# Side-chain changes in a minibinder against FlbD

The target was the flagellar protein FlbD from Anaerotruncus, represented by this sequence: MERKHGKKERTMIVVTKLKGERFVLNCDLIETISENPDTTISLTNGDLYIVRESMQEVIDKTIDFKRKIYQRF

The starting minibinder had 89 residues: SKKAKKEANDLMDELMNLLNMAMKAKTKKEAKKILKKFLKLTGPSKKRKKKIAKDLKKAKSDKDYIQQALTHMVEIYPEVRDKLAALLN

In silico complex, binder last:
Amino acid sequence: MERKHGKKERTMIVVTKLKGERFVLNCDLIETISENPDTTISLTNGDLYIVRESMQEVIDKTIDFKRKIYQRF
Amino acid sequence: SKKAKKEANDLMDELMNLLNMAMKAKTKKEAKKILKKFLKLTGPSKKRKKKIAKDLKKAKSDKDYIQQALTHMVEIYPEVRDKLAALLN
Repeated sequence: MERKHGKKERTMIVVTKLKGERFVLNCDLIETISENPDTTISLTNGDLYIVRESMQEVIDKTIDFKRKIYQRF
Repeated sequence: SKKAKKEANDLMDELMNLLNMAMKAKTKKEAKKILKKFLKLTGPSKKRKKKIAKDLKKAKSDKDYIQQALTHMVEIYPEVRDKLAALLN
């Protein structure tokens, strides 16, 4: 089935909580990322996550996933 | 070939559809069906399937199961894209 709604390709990455639990982050919901010194990700819905990945790693994962969902063969 | 590229794009579209369905899943039963179809389409190695089964067996709730299944799917998705890209050159 084609993308009749103009496409909602979600950017999804795996990040790791401080205790080691891995989870999927919907990058489309990210509001802010800060390092103090752990990386804190704030979502538009008010949720807050502290992750082991650096801010740069989160950004790099996001770019990589976006590249893969938008590049056609 | 042009046909192979179309089939690859169609596959990646279906995988994204399954990922979106998993993001909306509310029960272990729903997530299990979605993951089964996803794994059938992606054909991960036996080693990878064993790891997935081990992780899911440890799940302590429907929410935990869904999150673990989704984590594996999100990791596999770009690997499949890379494999197809290598095959299509």

The site on the target spanned a strand surface (M12, I13, V14 and R22 to V24), a helix (F65, K68 and I69) and the tail beyond it (Q71 to F73). Binder helices 1 and 4 lay against these, near the target's charged loop at E9 and R10.

All structures and binding effects described here were computed, not measured. Each mutant was made from, and compared with, the baseline, meaning the best design up to that point.

## 1. R81Y

Binder R81, on helix 4, lay against target K68, Q71 and F73 and hydrogen-bonded to the backbone of the first two. In the predictions, R81Y appeared highly beneficial to binding, and the mutant became the baseline.

Tyrosine kept the packing against K68 and F73 and the bond to Q71, while binder Y77 took over the bond to the K68 backbone. A rigid, neutral ring probably suited the space between a lysine and a phenylalanine better than a flexible, positive arginine did.

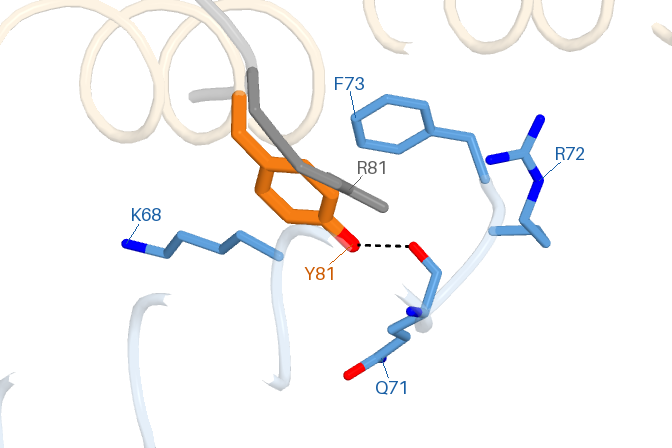
R81Y beside target K68, Q71, R72 and F73, with the old side chain gray, the new one orange and target residues blue. Here and below, any dashes link polar atoms that lie close in one sampled model; the text follows the consensus of the predictions, so the two can differ.

## 2. Q67E

Binder Q67, on helix 4, only grazed target F23 and V24. With Q67E in place, the baseline was predicted to be matched as a binder, and it was retained. Glutamate made the same glancing contacts, so the added charge apparently found no partner.

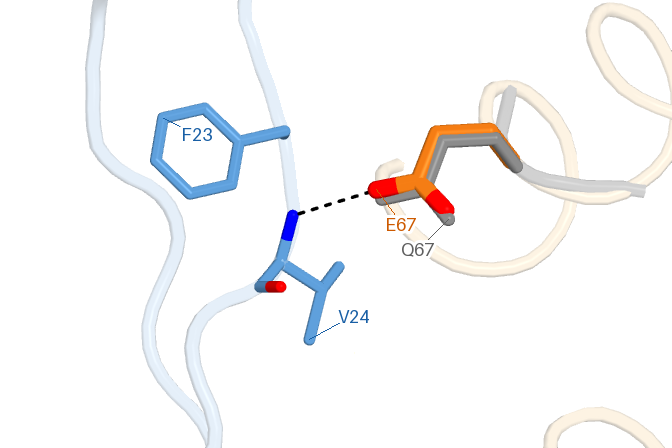
Q67E with target F23 and V24.

## 3. D82L

Binder D82, on helix 4, formed a salt bridge with target K68. There was reason to expect that D82L made binding much weaker, and aspartate stayed.

Leucine still touched K68 but could not pair with its charge, and binder Y77 lost both its packing and its hydrogen bond with that lysine. The salt bridge may therefore have helped to position K68 as well as attracting it.

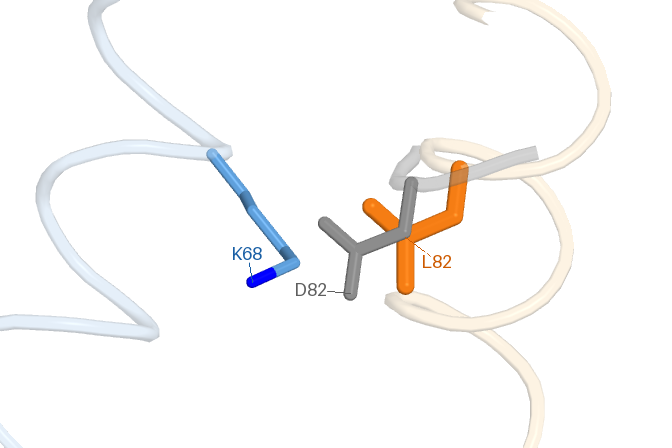
D82L with target K68.

## 4. M16Y

Binder M16, on helix 1, rested against target E9, F65 and I69. M16Y appeared inconsequential for predicted binding and was not kept. Tyrosine still met F65 and I69, reached target M12 and hydrogen-bonded to the backbone of target R10. These added contacts brought no clear advantage, perhaps because methionine already covered the hydrophobic patch adequately.

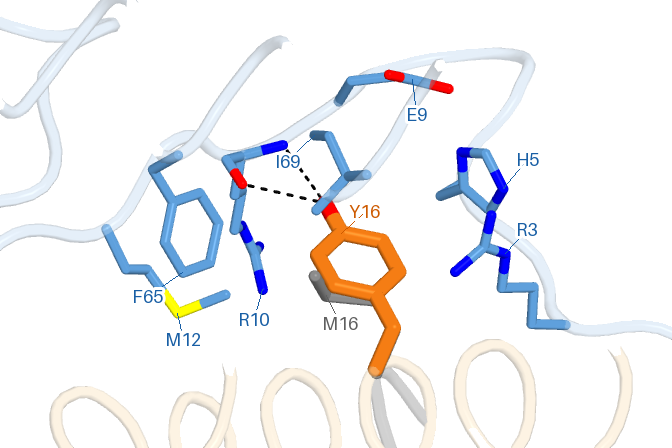
M16Y among target residues including E9, R10, M12, F65 and I69.

## 5. K24G

Binder K24, on helix 1, just brushed target R10. Once K24G was made, the mutant was computed to match the baseline, which stood. Glycine had no lasting contact with the target, suggesting that the lysine had been neither much help nor much hindrance.

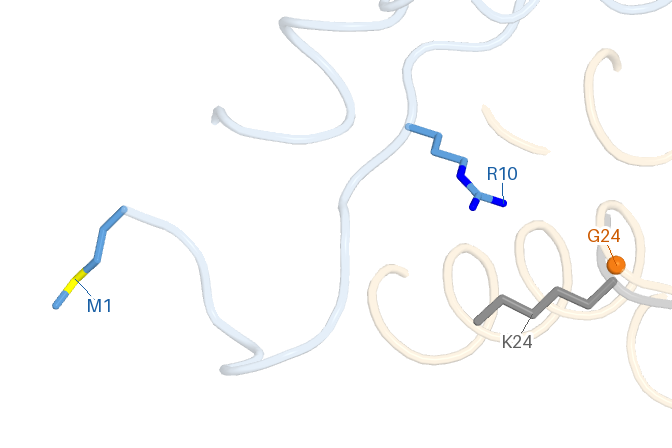
K24G with target M1 and R10.

## 6. N17Q

Binder N17, on helix 1, had no consistent partner on the target. There was reason to expect that N17Q made binding neither stronger nor weaker, and the change was dropped. Glutamine's extra methylene established no contact either, which probably explained the tie.

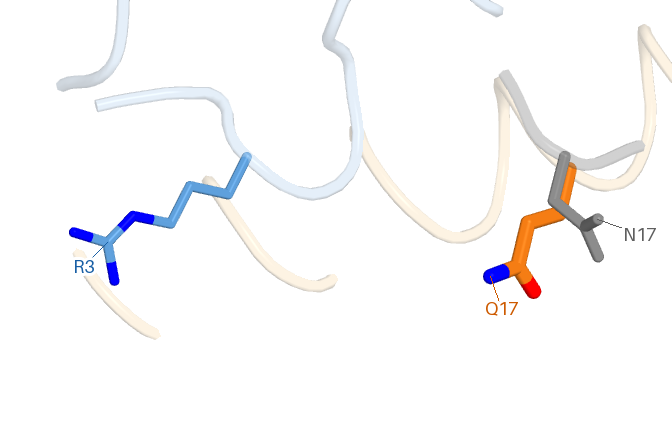
N17Q with target R3.

## 7. V74F

Binder V74, on helix 4, nestled among target M12, I13, V14 and V24. V74F appeared detrimental to modelled binding, so valine remained.

Phenylalanine reached target F65 but gave up I13 and V14. Binder L19 also lost touch with target M12, and binder L70 with target V24. The ring was likely too bulky for a spot that valine fitted closely, and disturbed the packing around it.

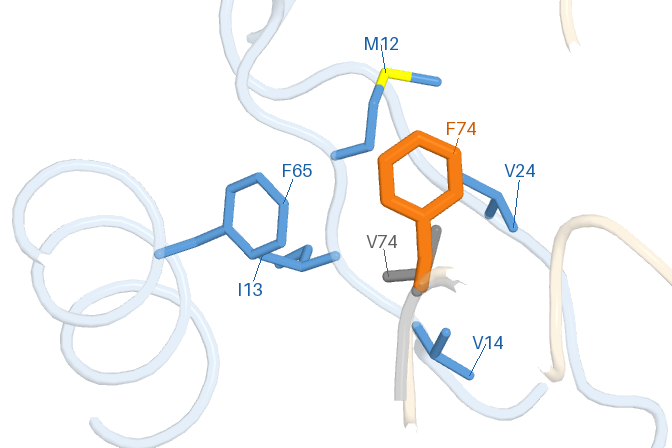
V74F with target M12, I13, V14, V24 and F65.

## 8. Y77F

Binder Y77, on helix 4, leaned on target F65 and K68 and hydrogen-bonded to the K68 backbone. After Y77F, the baseline was predicted to be equalled, and tyrosine was retained. Phenylalanine lost the bond, kept both packing partners and added target I69. The hydroxyl thus seemed dispensable.

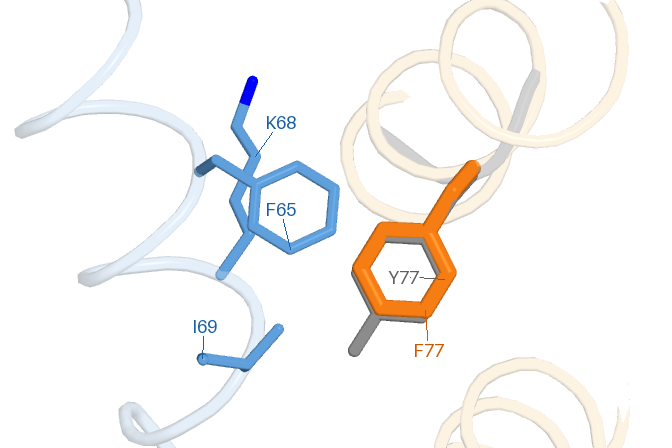
Y77F with target F65, K68 and I69.

## 9. T71V

In the baseline, binder T71 on helix 4 touched only target V14. There was reason to expect that T71V made binding stronger, and it joined R81Y in the new baseline.

Valine contacted target R22, F23 and V24 as well as V14. It has nearly the shape of threonine, with a methyl in place of the hydroxyl, so the gain probably came from matching a nonpolar side chain to a largely nonpolar strand surface.

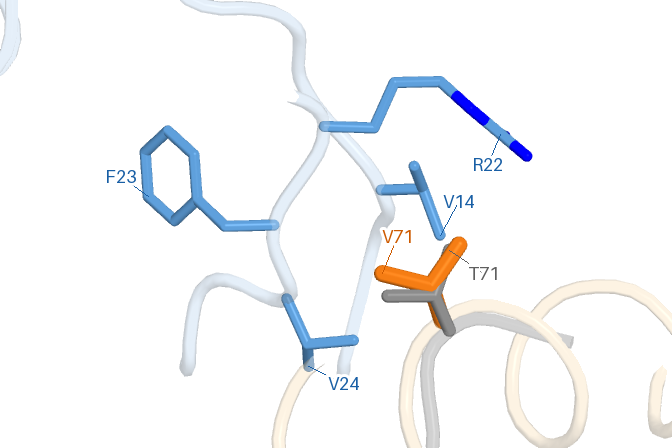
T71V with target V14, R22, F23 and V24.

## 10. P78I

Binder P78, on helix 4, sat against target F65. P78I appeared to make little difference to computed binding and was set aside. Isoleucine touched both F65 and target K68, but binder Y77 lost its hold on that lysine. Gains and losses may have cancelled.

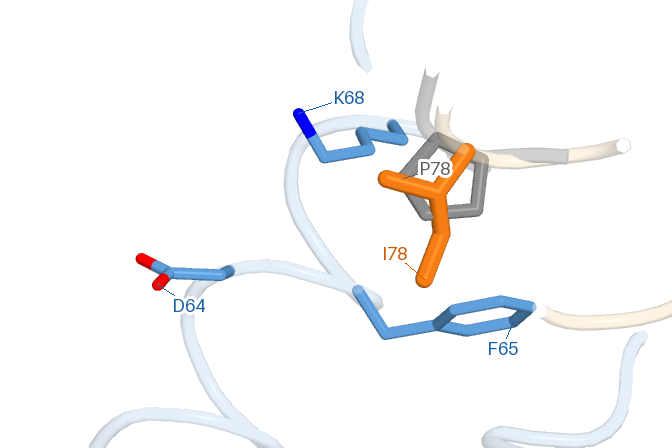
P78I with target D64, F65 and K68.

## 11. Y77R

Binder Y77 still lay against target F65 and K68, with its bond to the K68 backbone. With Y77R, the mutant was expected to bind about as well as the baseline, which was left unchanged.

Arginine preserved the hydrogen bond but lost the packing, the reverse of phenylalanine. Together, the two mutants suggested that this position could spare either interaction when the other remained.

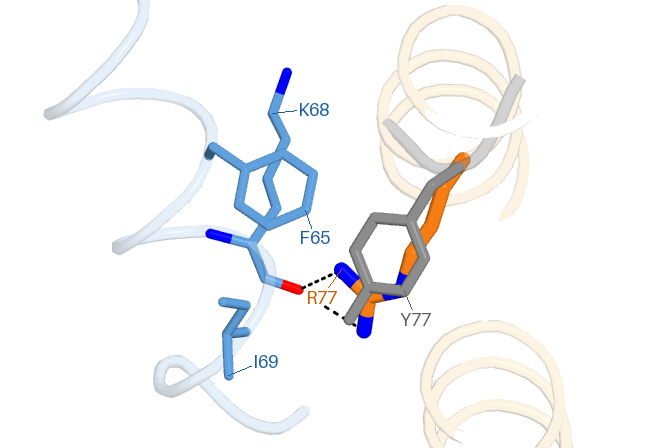
Y77R with target F65, K68 and I69.

## 12. N17F

N17F put an aromatic ring on binder helix 1, where asparagine still lacked a stable target contact. There was reason to expect essentially unchanged binding, and asparagine stayed. Like glutamine, phenylalanine found no regular partner, so the position probably lay outside the working interface.

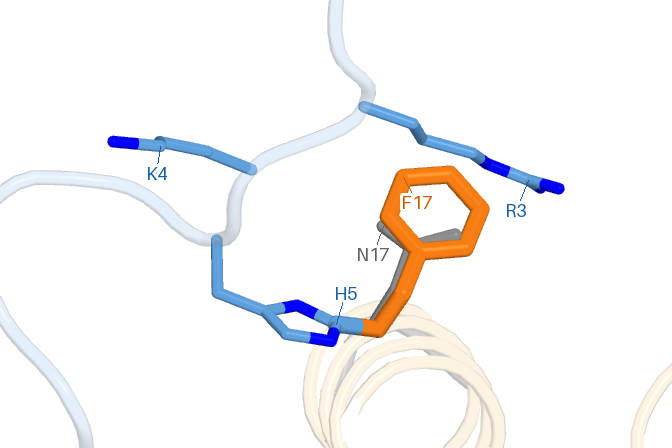
N17F with target R3, K4 and H5.

## 13. L84I

Binder L84, on helix 4, was one of the residues surrounding target F73. L84I appeared neutral for predicted binding and was not carried forward. Isoleucine met the same ring, suggesting that this contact tolerated a shift in side-chain branching.

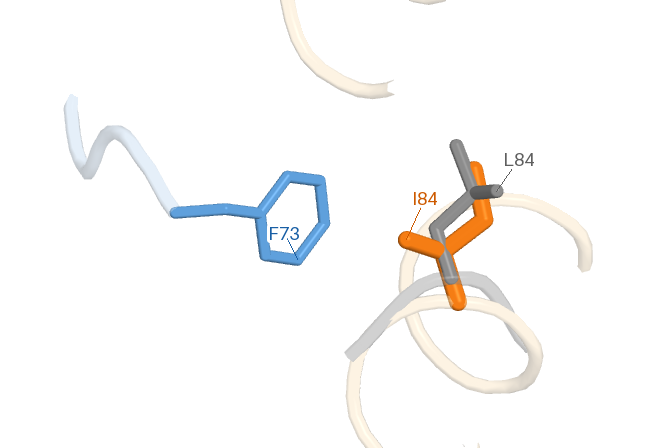
L84I with target F73.

## 14. L88F

Binder L88, near the end of helix 4, also touched target F73. With L88F introduced, the baseline was matched in modelled binding and stayed in place. Phenylalanine kept the contact, and binder M12 and A85 now reached F73 too. That ring was perhaps already covered well enough that more packing added little.

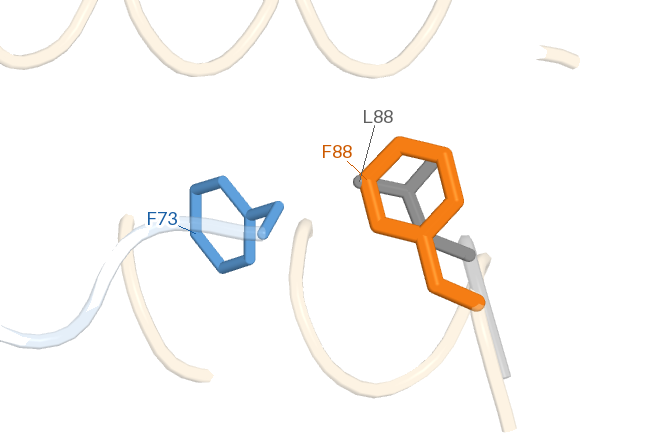
L88F with target F73.

## 15. D13L

Binder D13, on helix 1, made a salt bridge with target R72. There was reason to expect that D13L neither strengthened nor weakened binding, and it was not adopted.

Leucine lost the bridge and only skimmed target E9, while binder M12 and A85 gained contact with target F73. Either the bridge contributed little or the new packing offset its loss. The contrast with D82L showed how much the effect of a substitution depended on its setting.

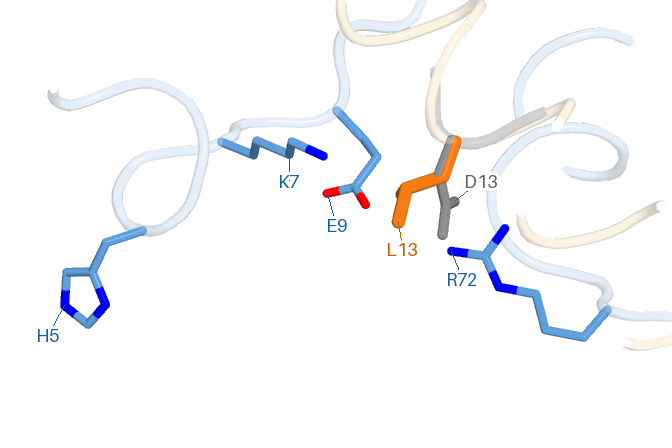
D13L with target H5, K7, E9 and R72.

## 16. K24D

K24D reversed the charge of a binder residue on helix 1 that had no persistent target contact in this baseline. The change appeared beneficial to predicted binding and was kept.

Aspartate formed a salt bridge with target R10, which also gained a hydrogen bond from binder N20 and packing from binder M23. Elsewhere, a close approach between like charges, binder K51 and target R22, disappeared. Since merely removing the lysine in K24G had made little difference, the gain likely came from the negative charge drawing R10 into the interface.

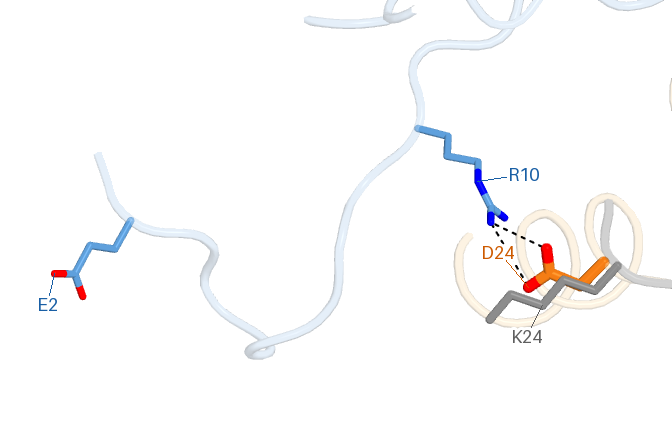
K24D with target E2 and R10.

## The best design and what the target favored

The best design carried R81Y, T71V and K24D, and ranked far above the start, with a confidently predicted interface. Its sequence was: SKKAKKEANDLMDELMNLLNMAMDAKTKKEAKKILKKFLKLTGPSKKRKKKIAKDLKKAKSDKDYIQQALVHMVEIYPEVYDKLAALLN

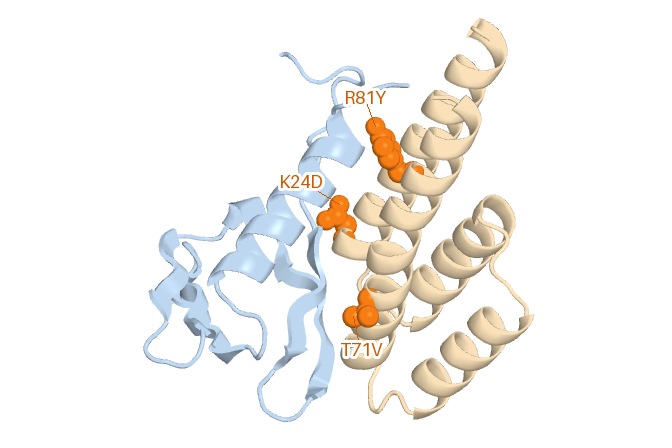
The final complex, with the target pale blue, the binder pale orange and the side chains changed by R81Y, T71V and K24D as orange spheres.

Against the target's strands, the predictions favored compact hydrophobic side chains, with valine at binder positions 71 and 74. Between target K68 and F73, they favored tyrosine over arginine at binder position 81. They also favored aspartate at binder positions 82 and 24, paired with target K68 and R10 respectively.

Binder positions 13, 16, 77, 84 and 88 contributed contacts but tolerated the alternatives tried, as did positions 17, 67 and 78, and extra contacts alone did not ensure better predicted binding. The changes to avoid, by these predictions, were a bulky ring at binder position 74 and the exchange of the salt bridge to target K68 for a hydrophobic contact.